# Interface changes in a nanobody designed against a fibronectin type III domain protein

A loop tyrosine, its broad ring flanked by small serines, was the most distinctive residue of the site studied here. It belonged to a fibronectin type III domain-containing protein from Eubacteriales.

Target sequence: MKTTTSTSYQNTSPSKTSTYYYKVIAYKTVNGKKYNGKYSSVIASATTPSRPTITVTSPSTRTVKVTWNKITGASGYEIYRKTSSSGTYTRIKTITSGSTLSYTNSSLTKGKTYYYKVRAYKNVNGKKLYSSYSSVKSVKCK

Starting nanobody sequence: QVQLVESGGGLVQVGGSLRLSCVVSGSIDFLQEIGWYRQAPGKRREMVADIFESGLTHYAGSVKGRFTISRDNAKKTSYLQMNNVKPEDTGVYYCRLDQDGPYWGQGTQVTVSS

Modelled complex:
């Protein structure tokens, strides 16, 4: 018997948490055809993590430090950076601990401005449930 | 779904002024980065201005001092005030929202006549 999870999405804004409710449906395959049973009662719920608030500084030459507040229930964080105001964000680091609250970006170009944003994530049933991104912060690299 | 609708384009005389609006609708609570791009006939689409959630603004050198970008968070709207327009400002102006990926409006035509 195989179990498939379905999720009811209760979307509020990207700046707010959302609550997800999980139901499962049992099915079996007979001669290559799928036969579905009834959906279960809600068996799990999860809330998206809160969006982080970040601070960026250049504490030493060619270096930027990104710090953020601890997000309750977070499994980790993703740090995004772009190198110009019209550029594209790239994920430069995935932090796999909810208790790690900083990241140091090294080997940068002196005098250049970098833009950062961070989101938290929570692992739920093998999937990541993301917060909204933090506000973007920028800094001129020493 | 997120939709961007531009308005306020049209014909304007050299040295005149025009105000463009971009209203964002759909499943979006706040605008992280919203801005304006333009495309003249036979040219590539280029950035004109953008404004971040923090209020930080950026302008193309060709419009700095003449154009002003602003935003109204309650109305989920961005405005582009175009002053002292020049013939080279002619083109289709597109609103861009940079969130989980870029969203684009359909564009509004601005034509600067002498």
């Amino acid at each position: 018997m195989k179990t498939t999870t379905s999720t009811s999405y209760q979307n509020t804004s990207p700046s707010k948490t959302s609550t997800y409710y999980y139901k499962v449906i049992a099915y079996k395959t007979v001669n290559g055809k799928k036969y579905n049973g009834k959906y279960s009662s809600v068996i799990a719920s999860a809330t998206t993590p809160s969006r982080p608030t970040i601070t960026v500084t250049s504490p030493s030459t060619r270096t930027v430090k990104v710090t953020w507040n601890k997000i309750t229930g977070a499994s980790g964080y993703e740090i995004y950076r772009k190198t110009s105001s019209s550029g594209t964000y790239t994920r430069i680091k995935t932090i796999t601990s909810g208790s790690t609250l900083s990241y140091t970006n090294s080997s940068l170009t002196k005098g250049k401005t970098y833009y950062y944003k961070v989101r938290a994530y929570k692992n739920v049933n093998g999937k990541k449930l993301y917060s909204s991104y933090s506000s973007v912060k920028s800094v001129k690299c020493k | 779904q997120v939709q961007l609708v531009e308005s306020g384009g049209g014909l304007v005389q050299v040295g005149g002024s025009l105000r463009l609006s971009c209203v964002v609708s759909g499943s979006i609570d706040f605008l992280q980065e919203i801005g304006w791009y333009r495309q003249a006939p036979g040219k590539r689409r280029e950035m004109v201005a953008d404004i971040f959630e923090s209020g930080l603004t950026h302008y193309a050198g060709s419009v700095k001092g003449r154009f002003t970008i602003s935003r109204d968070n309650a109305k989920k709207t961005s405005y582009l005030q175009m002053n002292n327009v020049k013939p080279e400002d002619t083109g289709v102006y597109y609103c861009r929202l940079d969130q989980d990926g870029p969203y684009w409006g359909q564009g509004t035509q601005v034509t600067v006549s002498s």

Nothing was measured in the laboratory; all structures and outcomes were computed. Residues are numbered sequentially along each chain, without an antibody numbering scheme. Each mutant was made from the best nanobody so far, called the working design. At first this was the starting sequence, which could not be placed reliably on the target.

## Mutant 1

Changing F to Y at position 30, F to L at 52, H to N at 58 and Q to N at 99 was predicted to be deleterious. The changes spanned all three binding loops (CDR1 to CDR3), but placement stayed uncertain, so contacts could not explain the result.

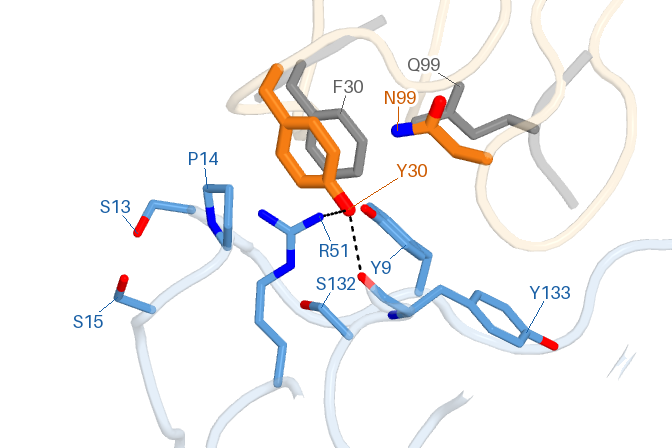
F to Y at position 30 and Q to N at 99 with target R51, S132 and Y133 (old side chains gray, new ones orange, target residues blue). Only one of the repeated predictions is pictured each time, with dashes for its possible hydrogen bonds; some don't hold up in repeat predictions, and the text doesn't count them.

## Mutant 2

F to Y at position 30, F to L at 52, L to I at 56 and H to N at 58 were together predicted to be deleterious. CDR2 lost two aromatic rings, and no dependable binding geometry emerged.

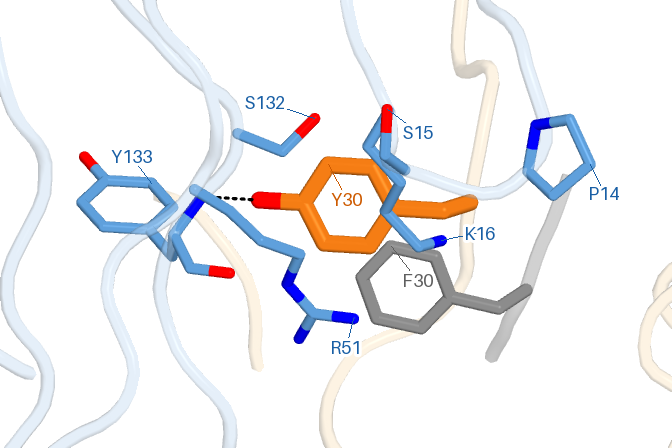
F to Y at position 30 with target K16, R51 and S132.

## Mutant 3

For S to L at position 27, F to R at 30, E to K at 33 and H to I at 58, the predicted effect was deleterious. CDR1 became more positive and CDR2 more hydrophobic, without settling the nanobody on the target.

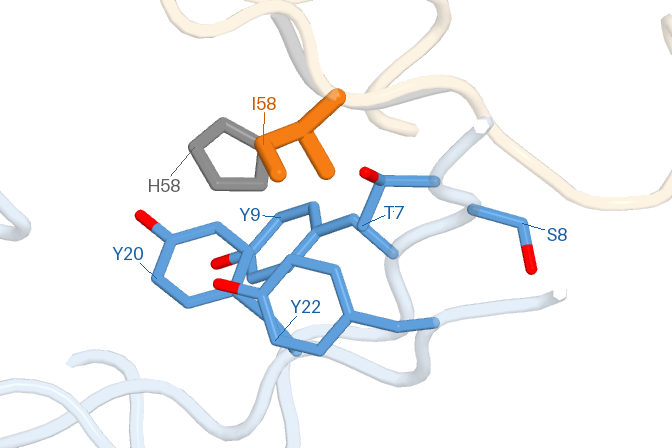
H to I at position 58, overlaid in the mutant's pose, with target Y9, Y20 and Y22.

## Mutant 4

Combining D to R at position 29, F to Y at 30, Q to V at 32 and D to L at 100 was predicted to be neutral. Unlike the working design, this mutant had a defined pose. Its Y30 rested against target R51 and S132, and its L100 against target Y133, a reasonable partner for a hydrophobic side chain. V32 only grazed target R51, Y133, S134 and V136, while R29 found no consistent partner. The changes were not kept.

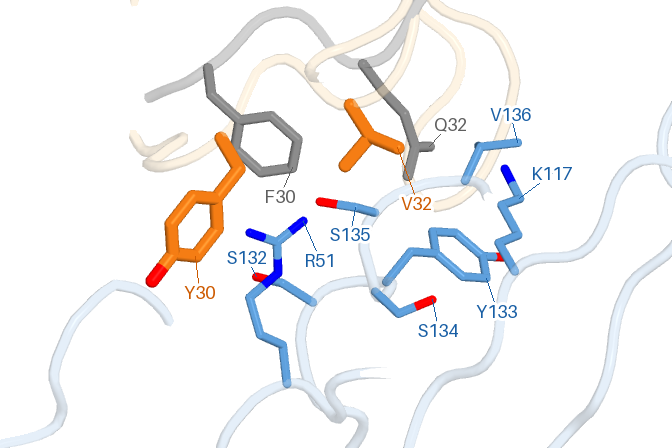
Q to V at position 32 and F to Y at 30 with target R51, S132, Y133 and V136.

## Mutant 5

On its own, F to V at position 52 was predicted to be deleterious. Neither version had a reliable pose, but the result suggested that a small branched side chain could not replace the ring at this CDR2 position.

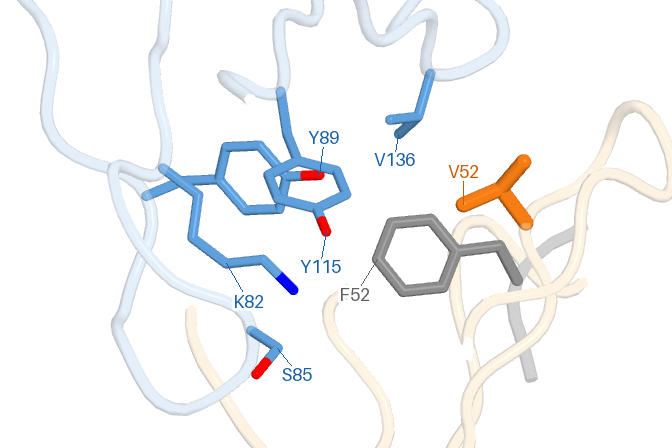
F to V at position 52 with target K82, Y115 and V136.

## Mutant 6

D to F at position 100 was predicted to be deleterious. A CDR3 carboxylate gave way to a hydrophobic ring, with no trustworthy contacts to account for the loss.

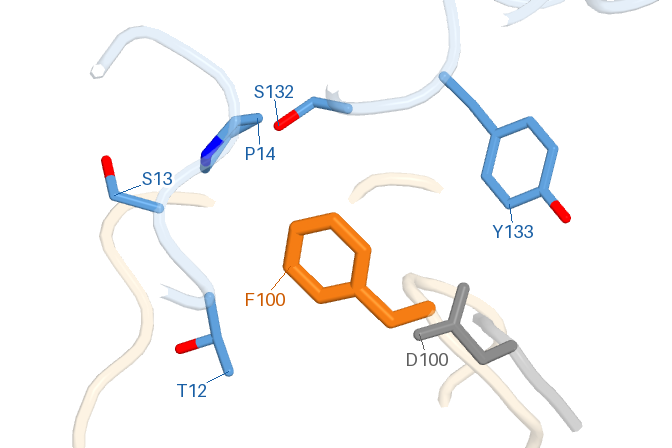
D to F at position 100 with target P14, S132 and Y133.

## Mutant 7

The set of D to P at position 29, F to Y at 30, Q to D at 32 and H to D at 58 was predicted to be deleterious. Proline restricts the backbone and aspartate carries negative charge, but the unresolved pose left their roles unclear.

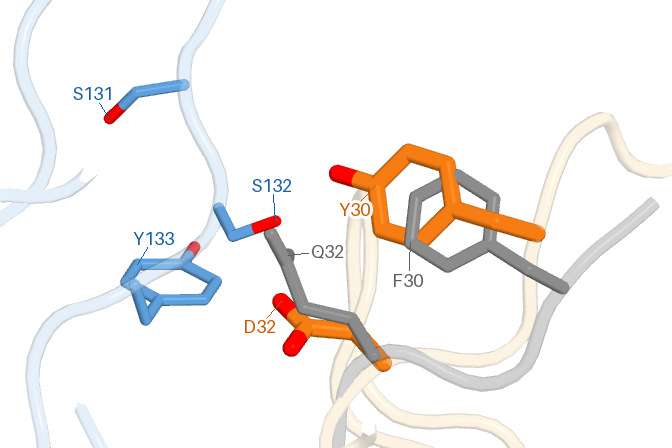
F to Y at position 30 and Q to D at 32, overlaid in the mutant's pose, with target S131, S132 and Y133.

## Mutant 8

With I to V at position 28, Q to N at 32, E to D at 53 and H to N at 58, the prediction was deleterious. Every side chain became smaller, so lost reach was a possible cause, though no firm contacts confirmed it.

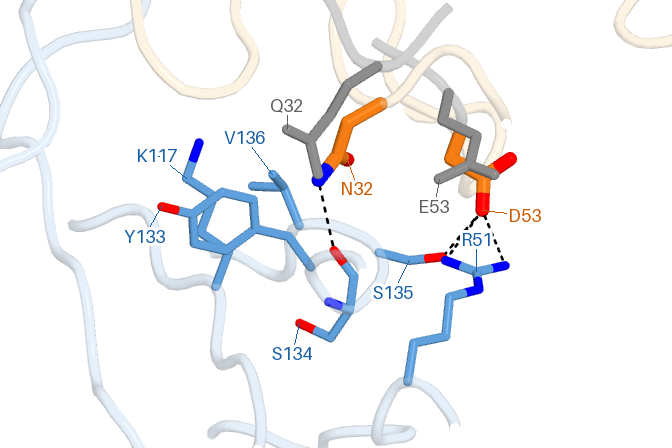
Q to N at position 32 and E to D at 53 with target R51, Y133 and S135.

## Mutant 9

F to Y at position 30, F to L at 52, D to H at 98 and D to E at 100 were jointly predicted to be deleterious. One CDR3 acid was removed and the other lengthened, and the nanobody's placement remained ambiguous.

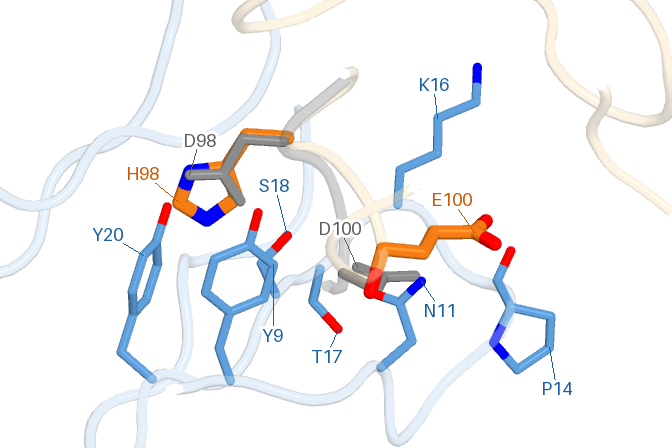
D to H at position 98 and D to E at 100, overlaid in the mutant's pose, with target K16, T17 and S18.

## Mutant 10

Changing D to N at position 29, E to G at 33, F to L at 52 and D to L at 98 had a deleterious predicted effect. Losing three acids may have suited this lysine-rich target poorly, although no contacts could be assigned.

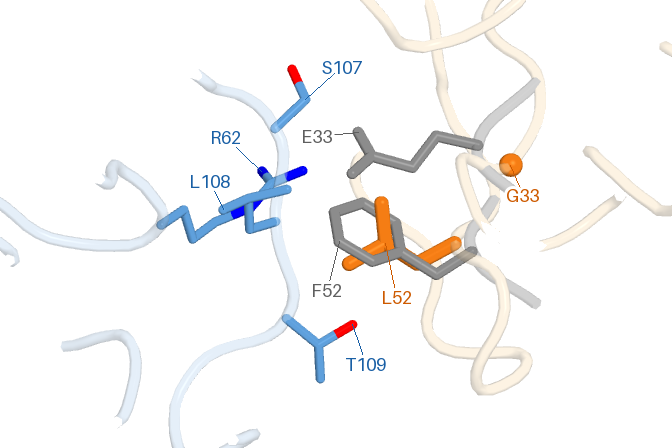
F to L at position 52 and E to G at 33, overlaid in the mutant's pose, with target R62, S107 and L108.

## Mutant 11

The single change D to A at position 100 was predicted to be deleterious. Contacts were again unresolved. Since small alanine and large phenylalanine both fared worse than aspartate, bulk alone seemed an unlikely explanation.

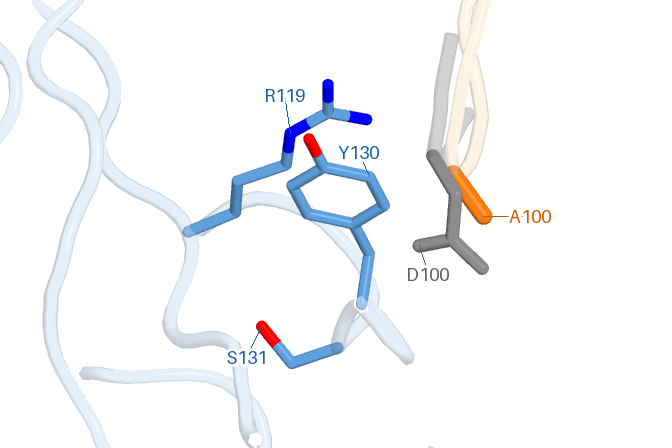
D to A at position 100, overlaid in the mutant's pose, with target R119, Y130 and S131.

## Mutant 12

Together, D to W at position 29, Q to F at 32, E to W at 33 and R to G at 96 were predicted to be deleterious. Three large aromatics replaced polar CDR1 residues and CDR3 lost its arginine, yet the added hydrophobic surface produced no clear pose.

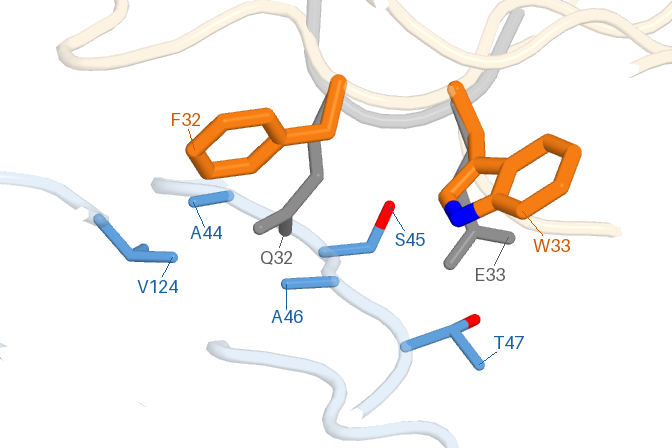
Q to F at position 32 and E to W at 33, overlaid in the mutant's pose, with target A44, A46 and V124.

## Mutant 13

S to R at position 27, I to M at 28, F to L at 30 and H to N at 58 formed a combination predicted to be deleterious. CDR1 and CDR2 each lost a ring, but the geometry was too uncertain to identify a cause.

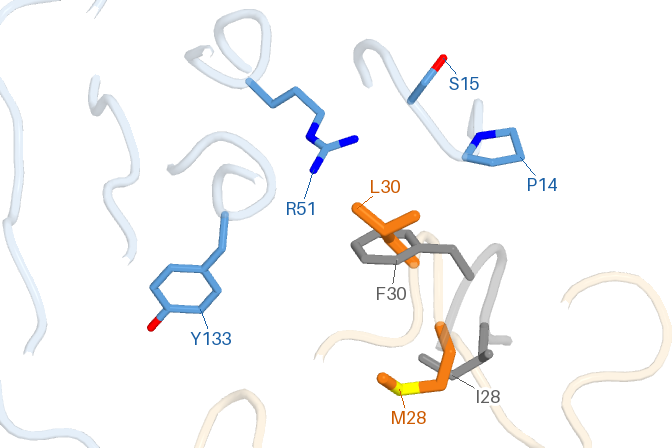
F to L at position 30 and I to M at 28 with target P14, R51 and Y133.

## Mutant 14

Y to Q at position 103 was predicted to be beneficial, and this mutant became the working design. Q103, at the end of CDR3, made no lasting contact with the target, so any effect was presumably indirect, perhaps through loop shape. The nanobody now had a defined pose, with its F30 against target K16, R51 and S132, and its F52 against target Y115 and V136.

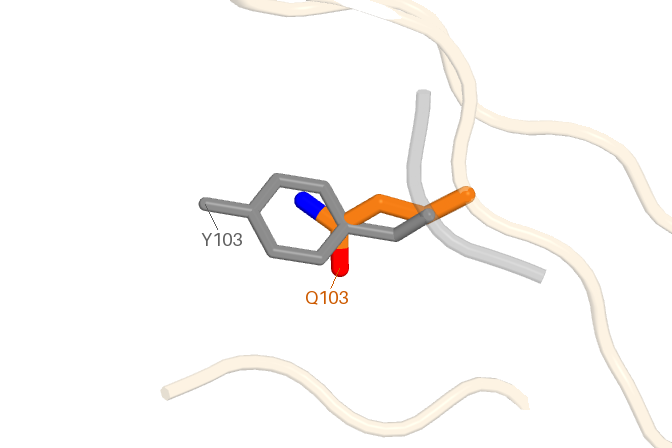
Y to Q at position 103, with no target residue near enough to be drawn.

## Mutant 15

Adding F to Y at position 30, F to Y at 52, Q to L at 99 and P to V at 102 was predicted to be strongly beneficial. All four joined Q103 in the working design.

Nanobody Y52 kept the packing against target Y115 and V136, and also lay against and hydrogen-bonded to K82, plausibly through its new hydroxyl. Y30 retained target R51 and S132 but lost K16. In CDR3, position 99 traded a backbone hydrogen bond to target K117 for leucine packing against the ring of target Y133. V102 reached target T88, whereas proline had lacked a steady partner.

Unchanged residues also shifted. Nanobody Q32 moved its hydrogen bond from the backbone of target S134 to that of Y133 and gained packing there, while nanobody D98 gained a hydrogen bond to the backbone of target Y89. Because the changes came together, none could be credited alone.

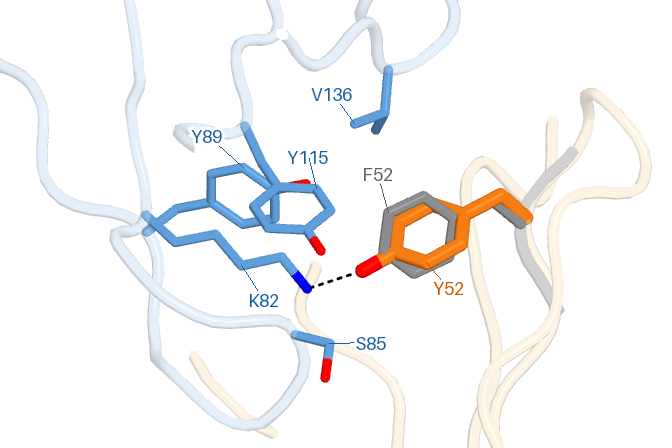
F to Y at position 52 with target K82, Y115 and V136.

## Mutant 16

Y to R at position 52 was predicted to be strongly deleterious. The tyrosine had hydrogen-bonded to target K82 and nestled against K82, Y115 and V136; with arginine, the pose became unreliable. Losing the ring and placing a positive charge beside a lysine were plausible causes. Y52 was retained.

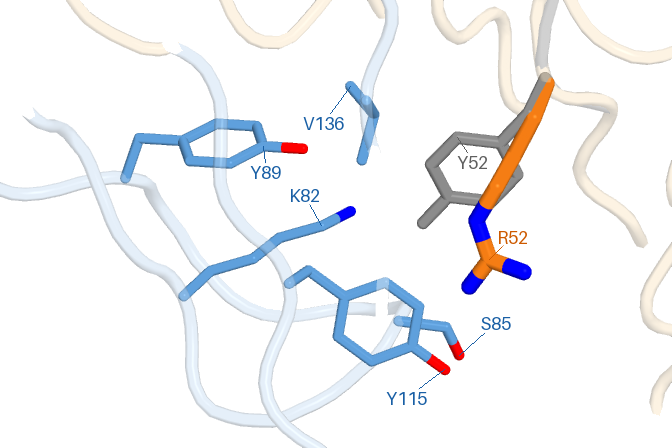
Y to R at position 52, overlaid in the working design's pose, with target K82, Y115 and V136.

## Mutant 17

For D to Y at position 98, the predicted effect was strongly deleterious. The aspartate had lain against target Y89 and hydrogen-bonded to that residue's backbone, while its own backbone bonded to target K117. The mutant could not be placed with confidence, perhaps because a bulky ring could not reproduce this short polar link from CDR3. D98 was retained.

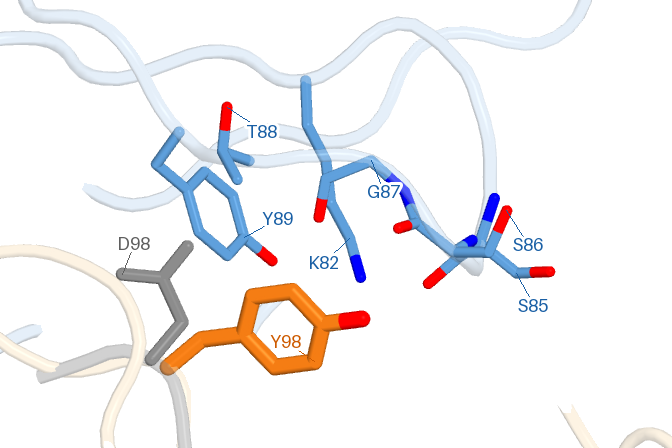
D to Y at position 98, overlaid in the working design's pose, with target G87, T88 and Y89.

## The final design and the target's preferences

Mutant 15 was the best design overall, predicted to be far better than the start and modelled with a confident interface. It carried Y30, Y52, L99, V102 and Q103.

Final nanobody sequence: QVQLVESGGGLVQVGGSLRLSCVVSGSIDYLQEIGWYRQAPGKRREMVADIYESGLTHYAGSVKGRFTISRDNAKKTSYLQMNNVKPEDTGVYYCRLDLDGVQWGQGTQVTVSS

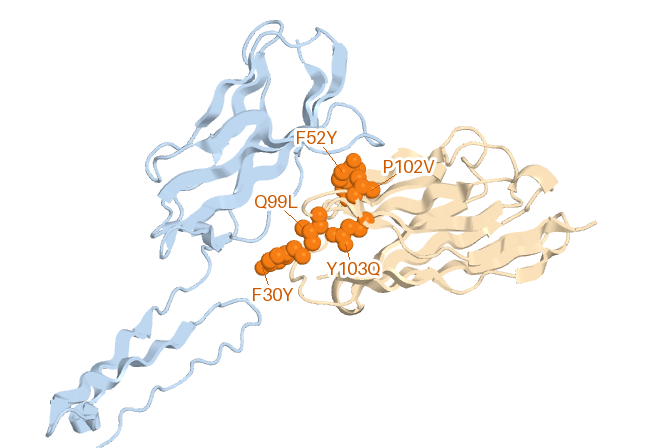
The final complex, with the target pale blue, the nanobody pale orange and side chains that differ from the start as orange spheres.

The predictions favored acidic side chains facing the target's basic residues. Nanobody E33, E53 and D100 formed salt bridges with target K82, R51 and R119, and hydrogen bonds with target Y89, S135 and Y133, respectively. Polar Q32, R96 and D98 bonded to the target backbone at Y133, G87 and Y89.

They also favored rings and modest hydrophobic groups for packing: nanobody Y52 against target K82, Y115 and V136, H58 against S85 and Y115, Y30 against R51 and S132, L99 against Y133, and V102 against T88. Most of these preferences rested on modelled contacts and combined changes. Single changes gave the clearest support to an aromatic at 52, aspartate at 98 and, away from the contacts, glutamine over tyrosine at 103.

The predictions argued against valine or arginine at 52 and tyrosine at 98. They also disfavored alanine or phenylalanine at 100 in the starting sequence, although leucine there was tolerated within one combination.